Target: Cx9C motif-containing protein 4, mitochondrial, from Pezizomycotina

Target sequence: MGTSVEETVKQDPPCHSKACAIQDCIQKNGYNEAKCQDQIDALYACCELFYKRQGRDARTVSCPKPNLLDLRIKQRKEEKEKGNNGPLYHEPKRR

Starting minibinder: SEEEFFQLLLELYKEQGMTEEEFRKEVEEEAPKYRQMFRLYKKYGVDKEAFAKRFRRNPHIFVQNAEPIAKQMEKEKQQ

The two are predicted to dock like this:
Amino acid sequence: MGTSVEETVKQDPPCHSKACAIQDCIQKNGYNEAKCQDQIDALYACCELFYKRQGRDARTVSCPKPNLLDLRIKQRKEEKEKGNNGPLYHEPKRR
Amino acid sequence: SEEEFFQLLLELYKEQGMTEEEFRKEVEEEAPKYRQMFRLYKKYGVDKEAFAKRFRRNPHIFVQNAEPIAKQMEKEKQQ
């Protein structure tokens, strides 16, 4: 059963299941995180909401610090705009 | 050396957009984690350039998975 981002941000620690999903994916793929961009973007979405709700001084072990998160999201957006992003870009829908 | 390791980390995080103040705070808050990474780096004989290459791919993921990644890098060197 999938967990909404609103529920995952309330986990203890916040966003824990999304971090676990990344761990599982990268282990399966030889630690090539490029093959796990869907899971990584899901974590970033959760982390973004976490900081929006709790403030940028809040911390969770599941999330990068706010500055790094902002940089990664910007990089991902730029990659998607160039159309050179594989699995993550094929998800332009929300369901 | 440990000093060289932290200097490399500083350079890598600055490439990612982290300020020196943010880096110092990160290291102070997470010092045991980064010292463990240094020990793993030396234990598995990980080349400095290989470390930097993997770190640049995704610093967050690399830092959280330092041990399995270091073991993989050592295994690749044996291959």
């Amino acid at each position: 059963m999938g967990t909404s981002v609103e529920e995952t941000v309330k986990q203890d620690p916040p966003c824990h299941s999304k971090a676990c999903a990344i761990q599982d994916c990268i282990q399966k793929n030889g630690y090539n995180e490029a093959k796990c961009q869907d899971q990584i973007d899901a974590l970033y979405a959760c982390c973004e909401l976490f900081y929006k709700r709790q403030g940028r001084d809040a911390r969770t072990v599941s999330c990068p610090k706010p500055n790094l998160l902002d940089l990664r999201i910007k990089q991902r957006k730029e990659e998607k705009e160039k159309g050179n992003n594989g699995p993550l870009y094929h998800e332009p829908k929300r369901r | 050396s440990e000093e060289e390791f932290f200097q490399l980390l500083l350079e890598l995080y600055k490439e990612q957009g982290m300020t020196e103040e943010e880096f110092r705070k990160e290291v102070e808050e997470e010092a045991p984690k980064y010292r463990q990474m240094f020990r793993l780096y030396k234990k598995y004989g990980v080349d400095k350039e290989a470390f930097a290459k993997r770190f640049r791919r995704n610093p967050h993921i690399f830092v959280q998975n330092a041990e399995p990644i270091a073991k993989q890098m050592e295994k690749e060197k044996q291959q």

All structures and binding effects here are computed predictions, not measurements.

## Mutant 1

Problem: Binder R57 hydrogen-bonds to target N32 and salt-bridges to E33; binder I69 rests against target Y31. With R to L at position 57 and I to M at position 69, is predicted binding at least as good?

Solution: No, it falls short, and no reliable pose emerges. Leucine cannot form a salt bridge, but either mutation could be responsible.

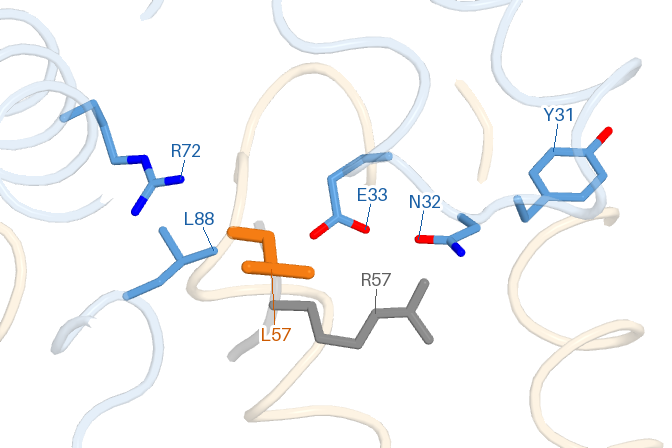
R to L at position 57 near target N32 and E33, with the old side chain gray, the new orange and target residues blue. Only one of the repeated predictions is pictured each time, with dashes for its possible hydrogen bonds; the text goes by what most predictions agree on, which may be fewer bonds.

## Mutant 2

Problem: Binder Q16 grazes target L68, L71 and Q75; binder E30 salt-bridges to target K65. Do Q to K at position 16 and E to Q at position 30 reduce predicted binding?

Solution: Yes, they reduce it, leaving the pose uncertain. Both adding charge beside leucines and neutralizing K65's partner could hurt.

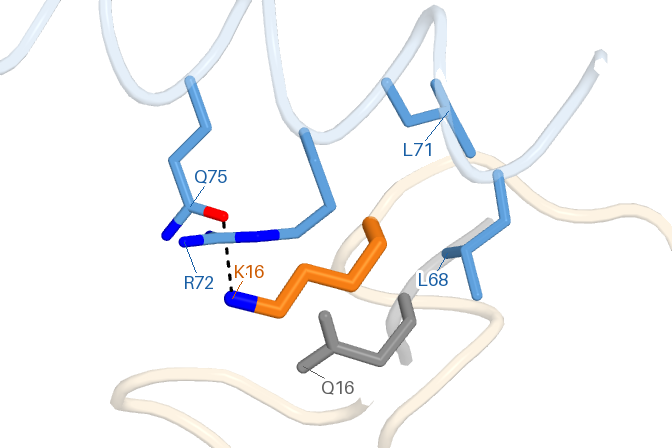
Q to K at position 16 near target L68, L71 and Q75.

## Mutant 3

Problem: Binder R57 pairs with target E33, and binder I61 touches target I22. With R to L at position 57 and I to A at position 61, is stronger binding predicted?

Solution: No, it appears far weaker, without a dependable pose. Losing both a charge pair and hydrophobic bulk may explain this.

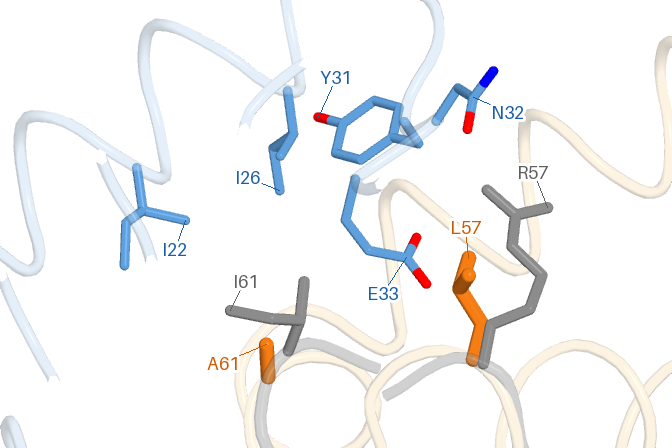
R to L at position 57 and I to A at position 61, overlaid on the earlier pose near target I22 and E33.

## Mutant 4

Problem: Binder E29 brushes target K65, while binder R57 engages target N32 and E33. Could you tell me whether E to R at position 29 and R to W at position 57 improve predicted affinity?

Solution: No, it drops sharply, and the pose is unresolved. Every mutant lacking R57 fares badly, suggesting its charge matters, though none isolates it.

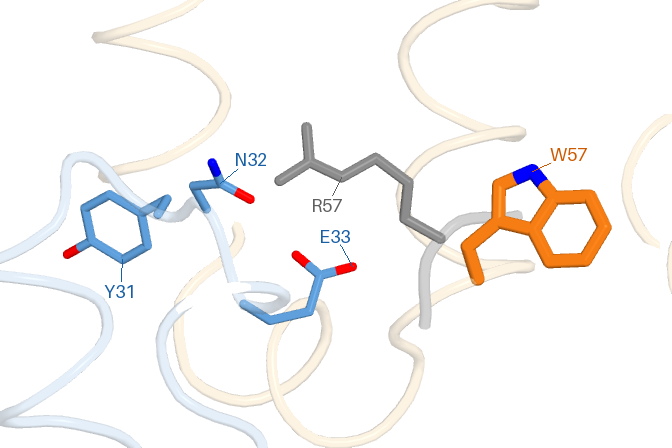
R to W at position 57, overlaid on the earlier pose near target N32 and E33.

## Mutant 5

Problem: Binder K25, in helix 2, has no steady target contact. Does K to E at position 25 raise, lower or preserve predicted binding?

Solution: It roughly preserves it, and is not kept. E25 finds no partner either. Binder E26 loses its salt bridge to target K65, and binder Q64 its hydrogen bond to target V61's backbone, apparently at little cost.

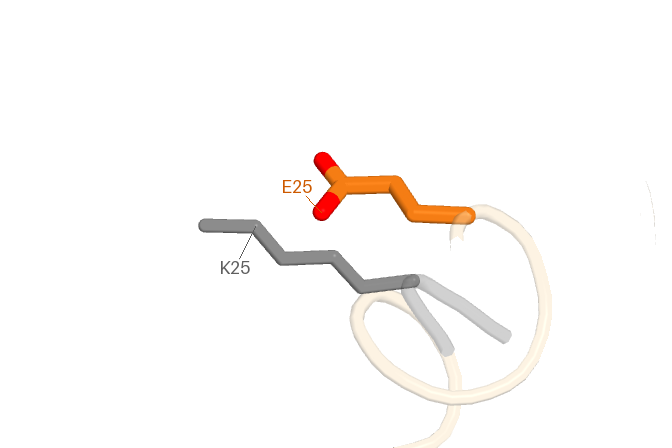
K to E at position 25, with no target residue nearby.

## Mutant 6

Problem: Binder Q16, in helix 1, skims target L68, L71 and Q75; binder K25 lacks a partner. Say whether Q to M at position 16 with K to E at position 25 raises predicted binding.

Solution: It does, and this becomes the working design. M16 settles against target L71, E25 hydrogen-bonds to target N67, and binder Y13 gains contact with target L68. Since E25 alone changes little, methionine's hydrophobic fit probably drives the gain, perhaps with E25's help.

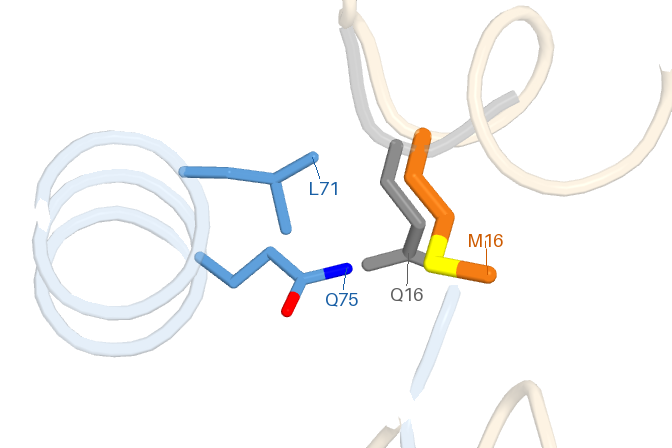
Q to M at position 16 near target L71 and Q75, with the old binder overlaid on the new pose.

## Mutant 7

Problem: Binder E30 salt-bridges to target K65, and binder P68 lies against target Y31. With E to D at position 30 and P to Q at position 68, does predicted binding at least equal the working design's?

Solution: Yes, it surpasses it, and both mutations stay. Both contacts persist, while binder E22 gains a backbone hydrogen bond to target N67 and binder P59 reaches target R72. Removing proline may steady helix 4, but neither mutation is tested alone.

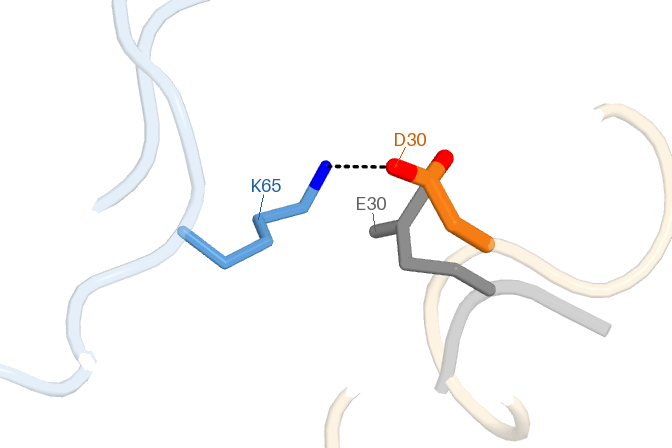
E to D at position 30 beside target K65.

## Mutant 8

Problem: Binder H60 hydrogen-bonds to target Y44 and nestles among P64, L68 and R72. Does H to Y at position 60 reduce predicted binding?

Solution: Yes, it reduces it. Y60 touches target L43, P64 and L68 and bonds to S62's backbone, but loses Y44 and R72. Binder Y13 also leaves target L68 and L71. The larger ring may shift the fit in this design.

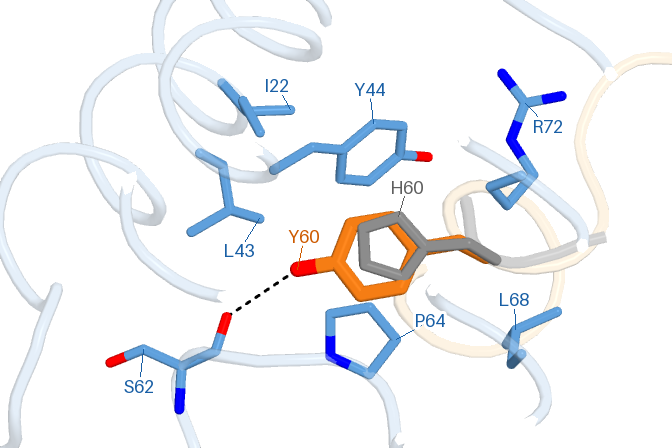
H to Y at position 60 among target Y44, S62, P64 and L68.

## Mutant 9

Problem: Binder E28, in helix 2, makes no lasting target contact. With E to R at position 28, is stronger binding predicted?

Solution: Yes, it appears stronger, and R28 joins the working design. It gains no partner, so contacts do not explain this; arginine might ease repulsion along an acidic helix.

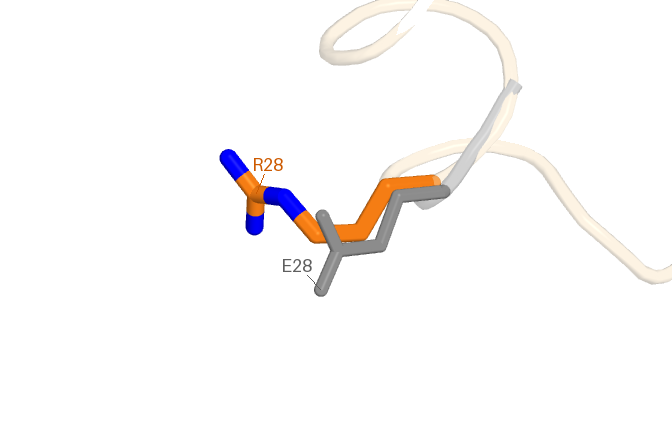
E to R at position 28, with no target residue nearby.

## Mutant 10

Problem: Binder Q64, in helix 4, only grazes target V61. Could you tell me whether Q to I at position 64 improves predicted affinity?

Solution: No, it drops steeply. I64 has no steady contact, binder E22 and E25 lose their hydrogen bonds to target N67, and binder E26 leaves target L68. A branched, nonpolar side chain here may disturb how the binder sits.

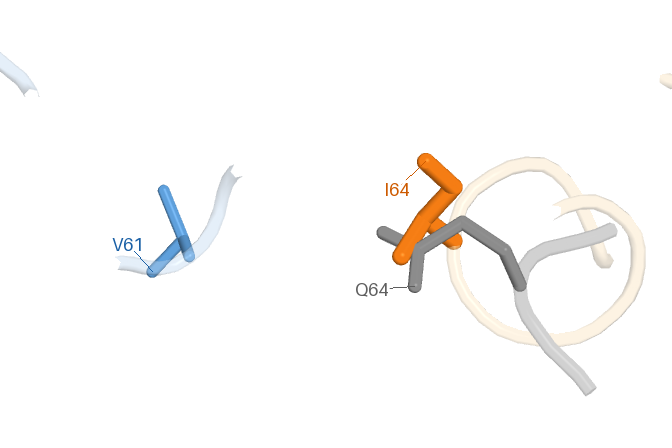
Q to I at position 64 near target V61.

## Mutant 11

Problem: Binder M16 leans on target L71, and binder Q64 brushes target V61. Do M to Q at position 16 and Q to M at position 64 raise, lower or preserve predicted binding?

Solution: They lower it greatly. Q16 still touches target L71 and hydrogen-bonds to Q75, and M64 only skims V61, but binder M18, E26 and P59 lose packing contacts. Earlier mutants suggest that either mutation could contribute.

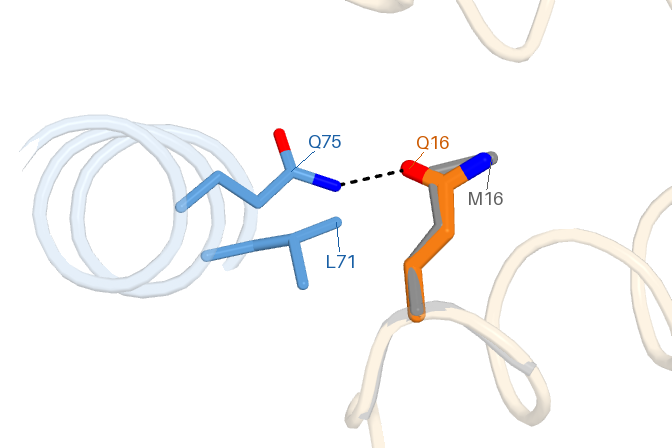
M to Q at position 16 near target L71 and Q75.

## Mutant 12

Problem: Binder V46 sits in a loop without steady target contact. Say whether V to I at position 46 raises predicted binding.

Solution: It does, and I46 enters the working design. Contacts offer no explanation; the extra carbon may improve the binder's internal packing.

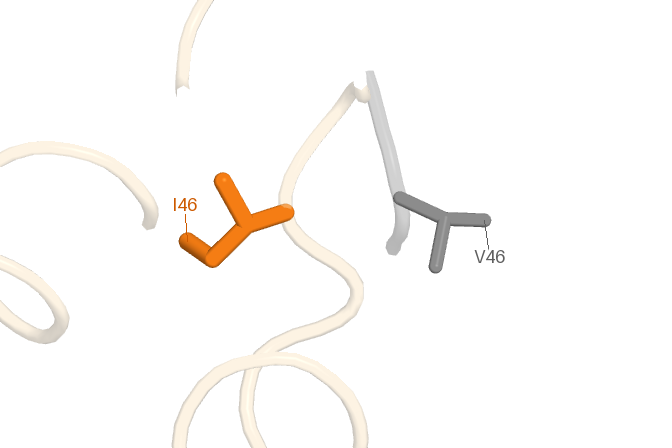
V to I at position 46, with no target residue nearby.

## Mutant 13

Problem: Neither binder T19, in a loop, nor A31, in helix 2, holds the target. With T to S at position 19 and A to L at position 31, does predicted binding at least match the working design's?

Solution: No, it falls short. Neither new residue engages the target, so any cause is probably indirect.

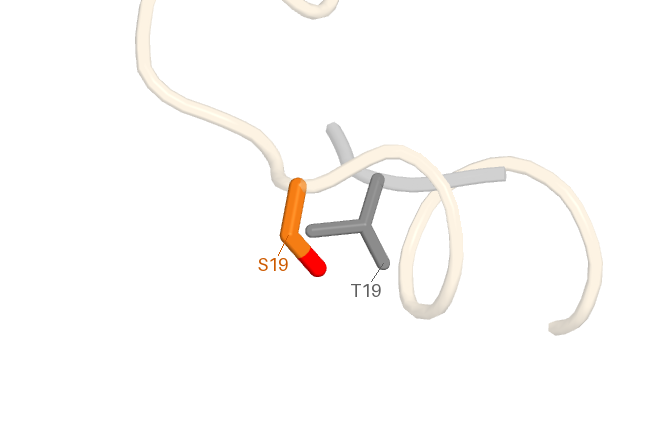
T to S at position 19, with no target residue nearby.

## Mutant 14

Problem: Binder L8 has no steady target contact, while binder H60 hydrogen-bonds to target Y44. Do L to M at position 8 and H to Y at position 60 reduce predicted binding?

Solution: No, it holds, though neither is kept. M8 finds no partner. Y60 again trades target Y44 for S62's backbone, but now retains R72. Tyrosine's cost seems to depend on the surrounding sequence.

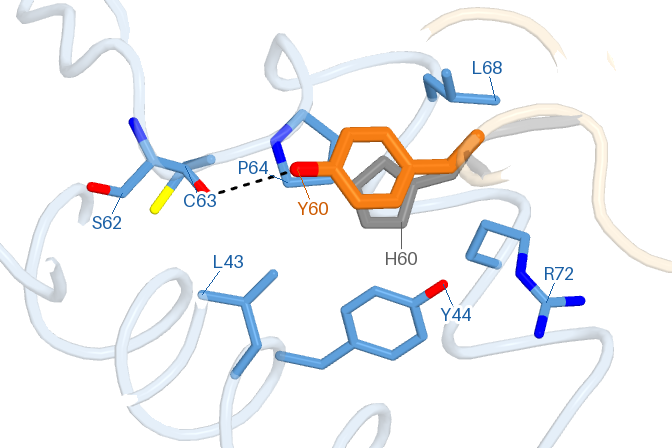
H to Y at position 60 among target Y44, S62, P64 and R72.

## Mutant 15

Problem: Binder A31 has no stable partner on the target. With only A to L at position 31, is stronger binding predicted?

Solution: No, it appears much weaker. L31 makes no steady target contact either, so its bulk may crowd the binder's own helices. It plausibly accounts for mutant 13's decline too.

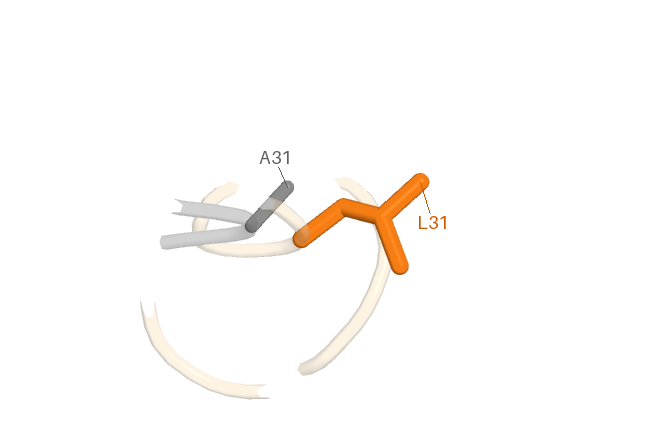
A to L at position 31, with no target residue nearby.

## Mutant 16

Problem: Binder E22 touches target N67 and forms a backbone hydrogen bond with it; binder E29 salt-bridges to target R59 and touches K65. Could you tell me whether E to R at position 22 and E to K at position 29 improve predicted affinity?

Solution: No, it plunges, and no trustworthy pose remains. Target R59 and K65 probably repel K29, though R22 may share the blame.

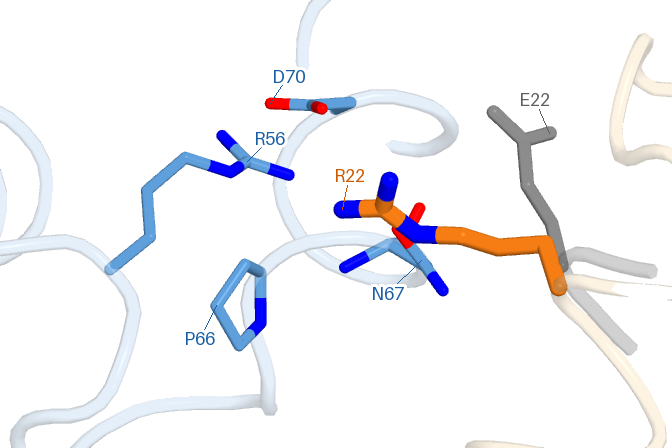
E to R at position 22, overlaid on the earlier pose near target N67.

## Mutant 17

Problem: Binder M16 contacts target L71, and binder E29 meets target R59 and K65. Do M to L at position 16 and E to D at position 29 raise, lower or preserve predicted binding?

Solution: They lower it greatly. Both new residues keep those partners, although binder Y13 loses target L68. Contacts explain little of so large a drop; shorter reach at either position may matter.

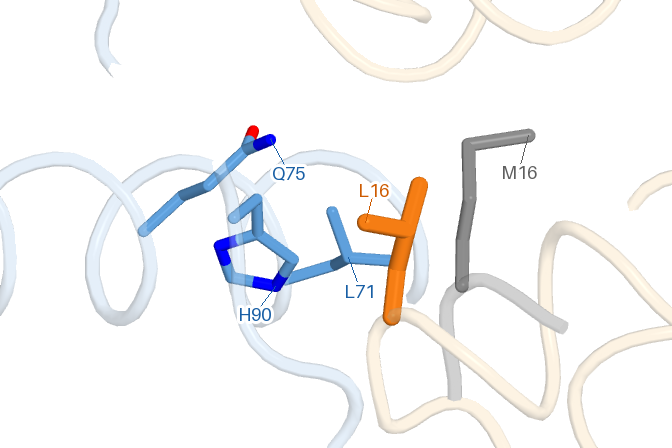
M to L at position 16 near target L71 and Q75.

## Mutant 18

Problem: Binder L9 lacks steady target contact, and binder E22 bonds to target N67. Say whether L to M at position 9 with E to Q at position 22 raises predicted binding.

Solution: It doesn't; it lowers it. M9 has no partner, and Q22 touches N67 without the backbone hydrogen bond. Binder Y13, R57 and I61 also lose packing contacts, suggesting a shift that either mutation could cause.

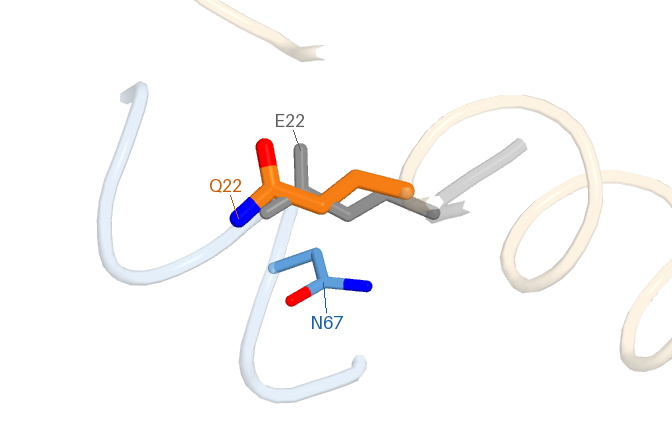
E to Q at position 22 beside target N67.

## Mutant 19

Problem: Binder E25 hydrogen-bonds to target N67, and binder P59 rests on target L68 and R72. With E to Y at position 25 and P to D at position 59, is predicted binding at least as good as the working design's?

Solution: No, it falls far short. Y25 merely grazes target K65, and both hydrogen bonds to N67 vanish. D59 salt-bridges to target R72 but leaves L68, apparently too little compensation for the lost bonds and packing.

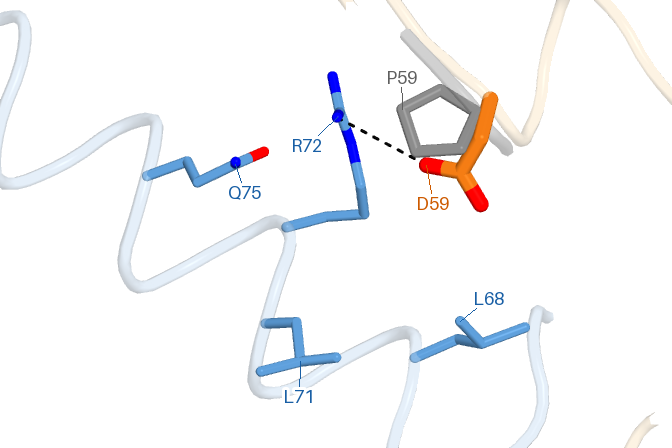
P to D at position 59 near target L68 and R72.

## What the predictions favor

The best design is mutant 12, carrying M16, E25, R28, D30, I46 and Q68. It is predicted to bind far better than the start, with a confidently modelled interface.

Final sequence: SEEEFFQLLLELYKEMGMTEEEFREEVREDAPKYRQMFRLYKKYGIDKEAFAKRFRRNPHIFVQNAEQIAKQMEKEKQQ

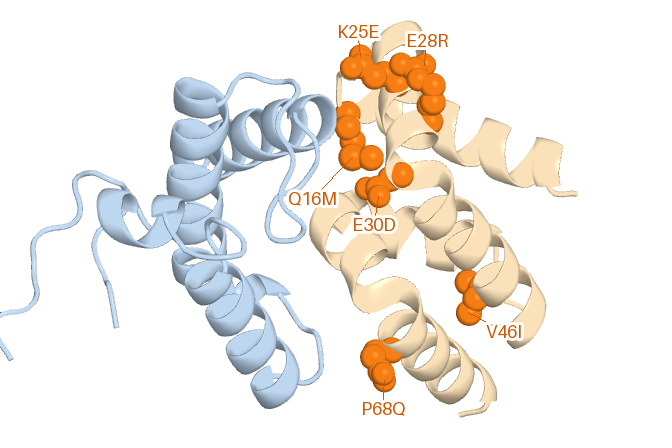
The final complex, with the target pale blue, the binder pale orange and mutated side chains as orange spheres.

The predictions favor covering target L68 and L71 with binder Y13, M16, M18 and P59, with methionine the apparent preference at 16. Acidic binder E29 and D30 complement target R59 and K65, while binder E22 and E25 engage target N67. Binder R57 supplies a positive partner for target E33, binder I61 adds hydrophobic contact with target I40, and binder H60 bonds to target Y44. Binder R54, N65, Q68 and I69 surround target Y31.

Away from the contacts, the predictions favor arginine at 28, isoleucine at 46 and small alanine at 31. They argue against leucine at 31 and nonpolar replacements for Q64. Less certainly, since these mutations come in pairs, they discourage removing R57, placing positive charge at 22 or 29, and trading P59's packing for a salt bridge.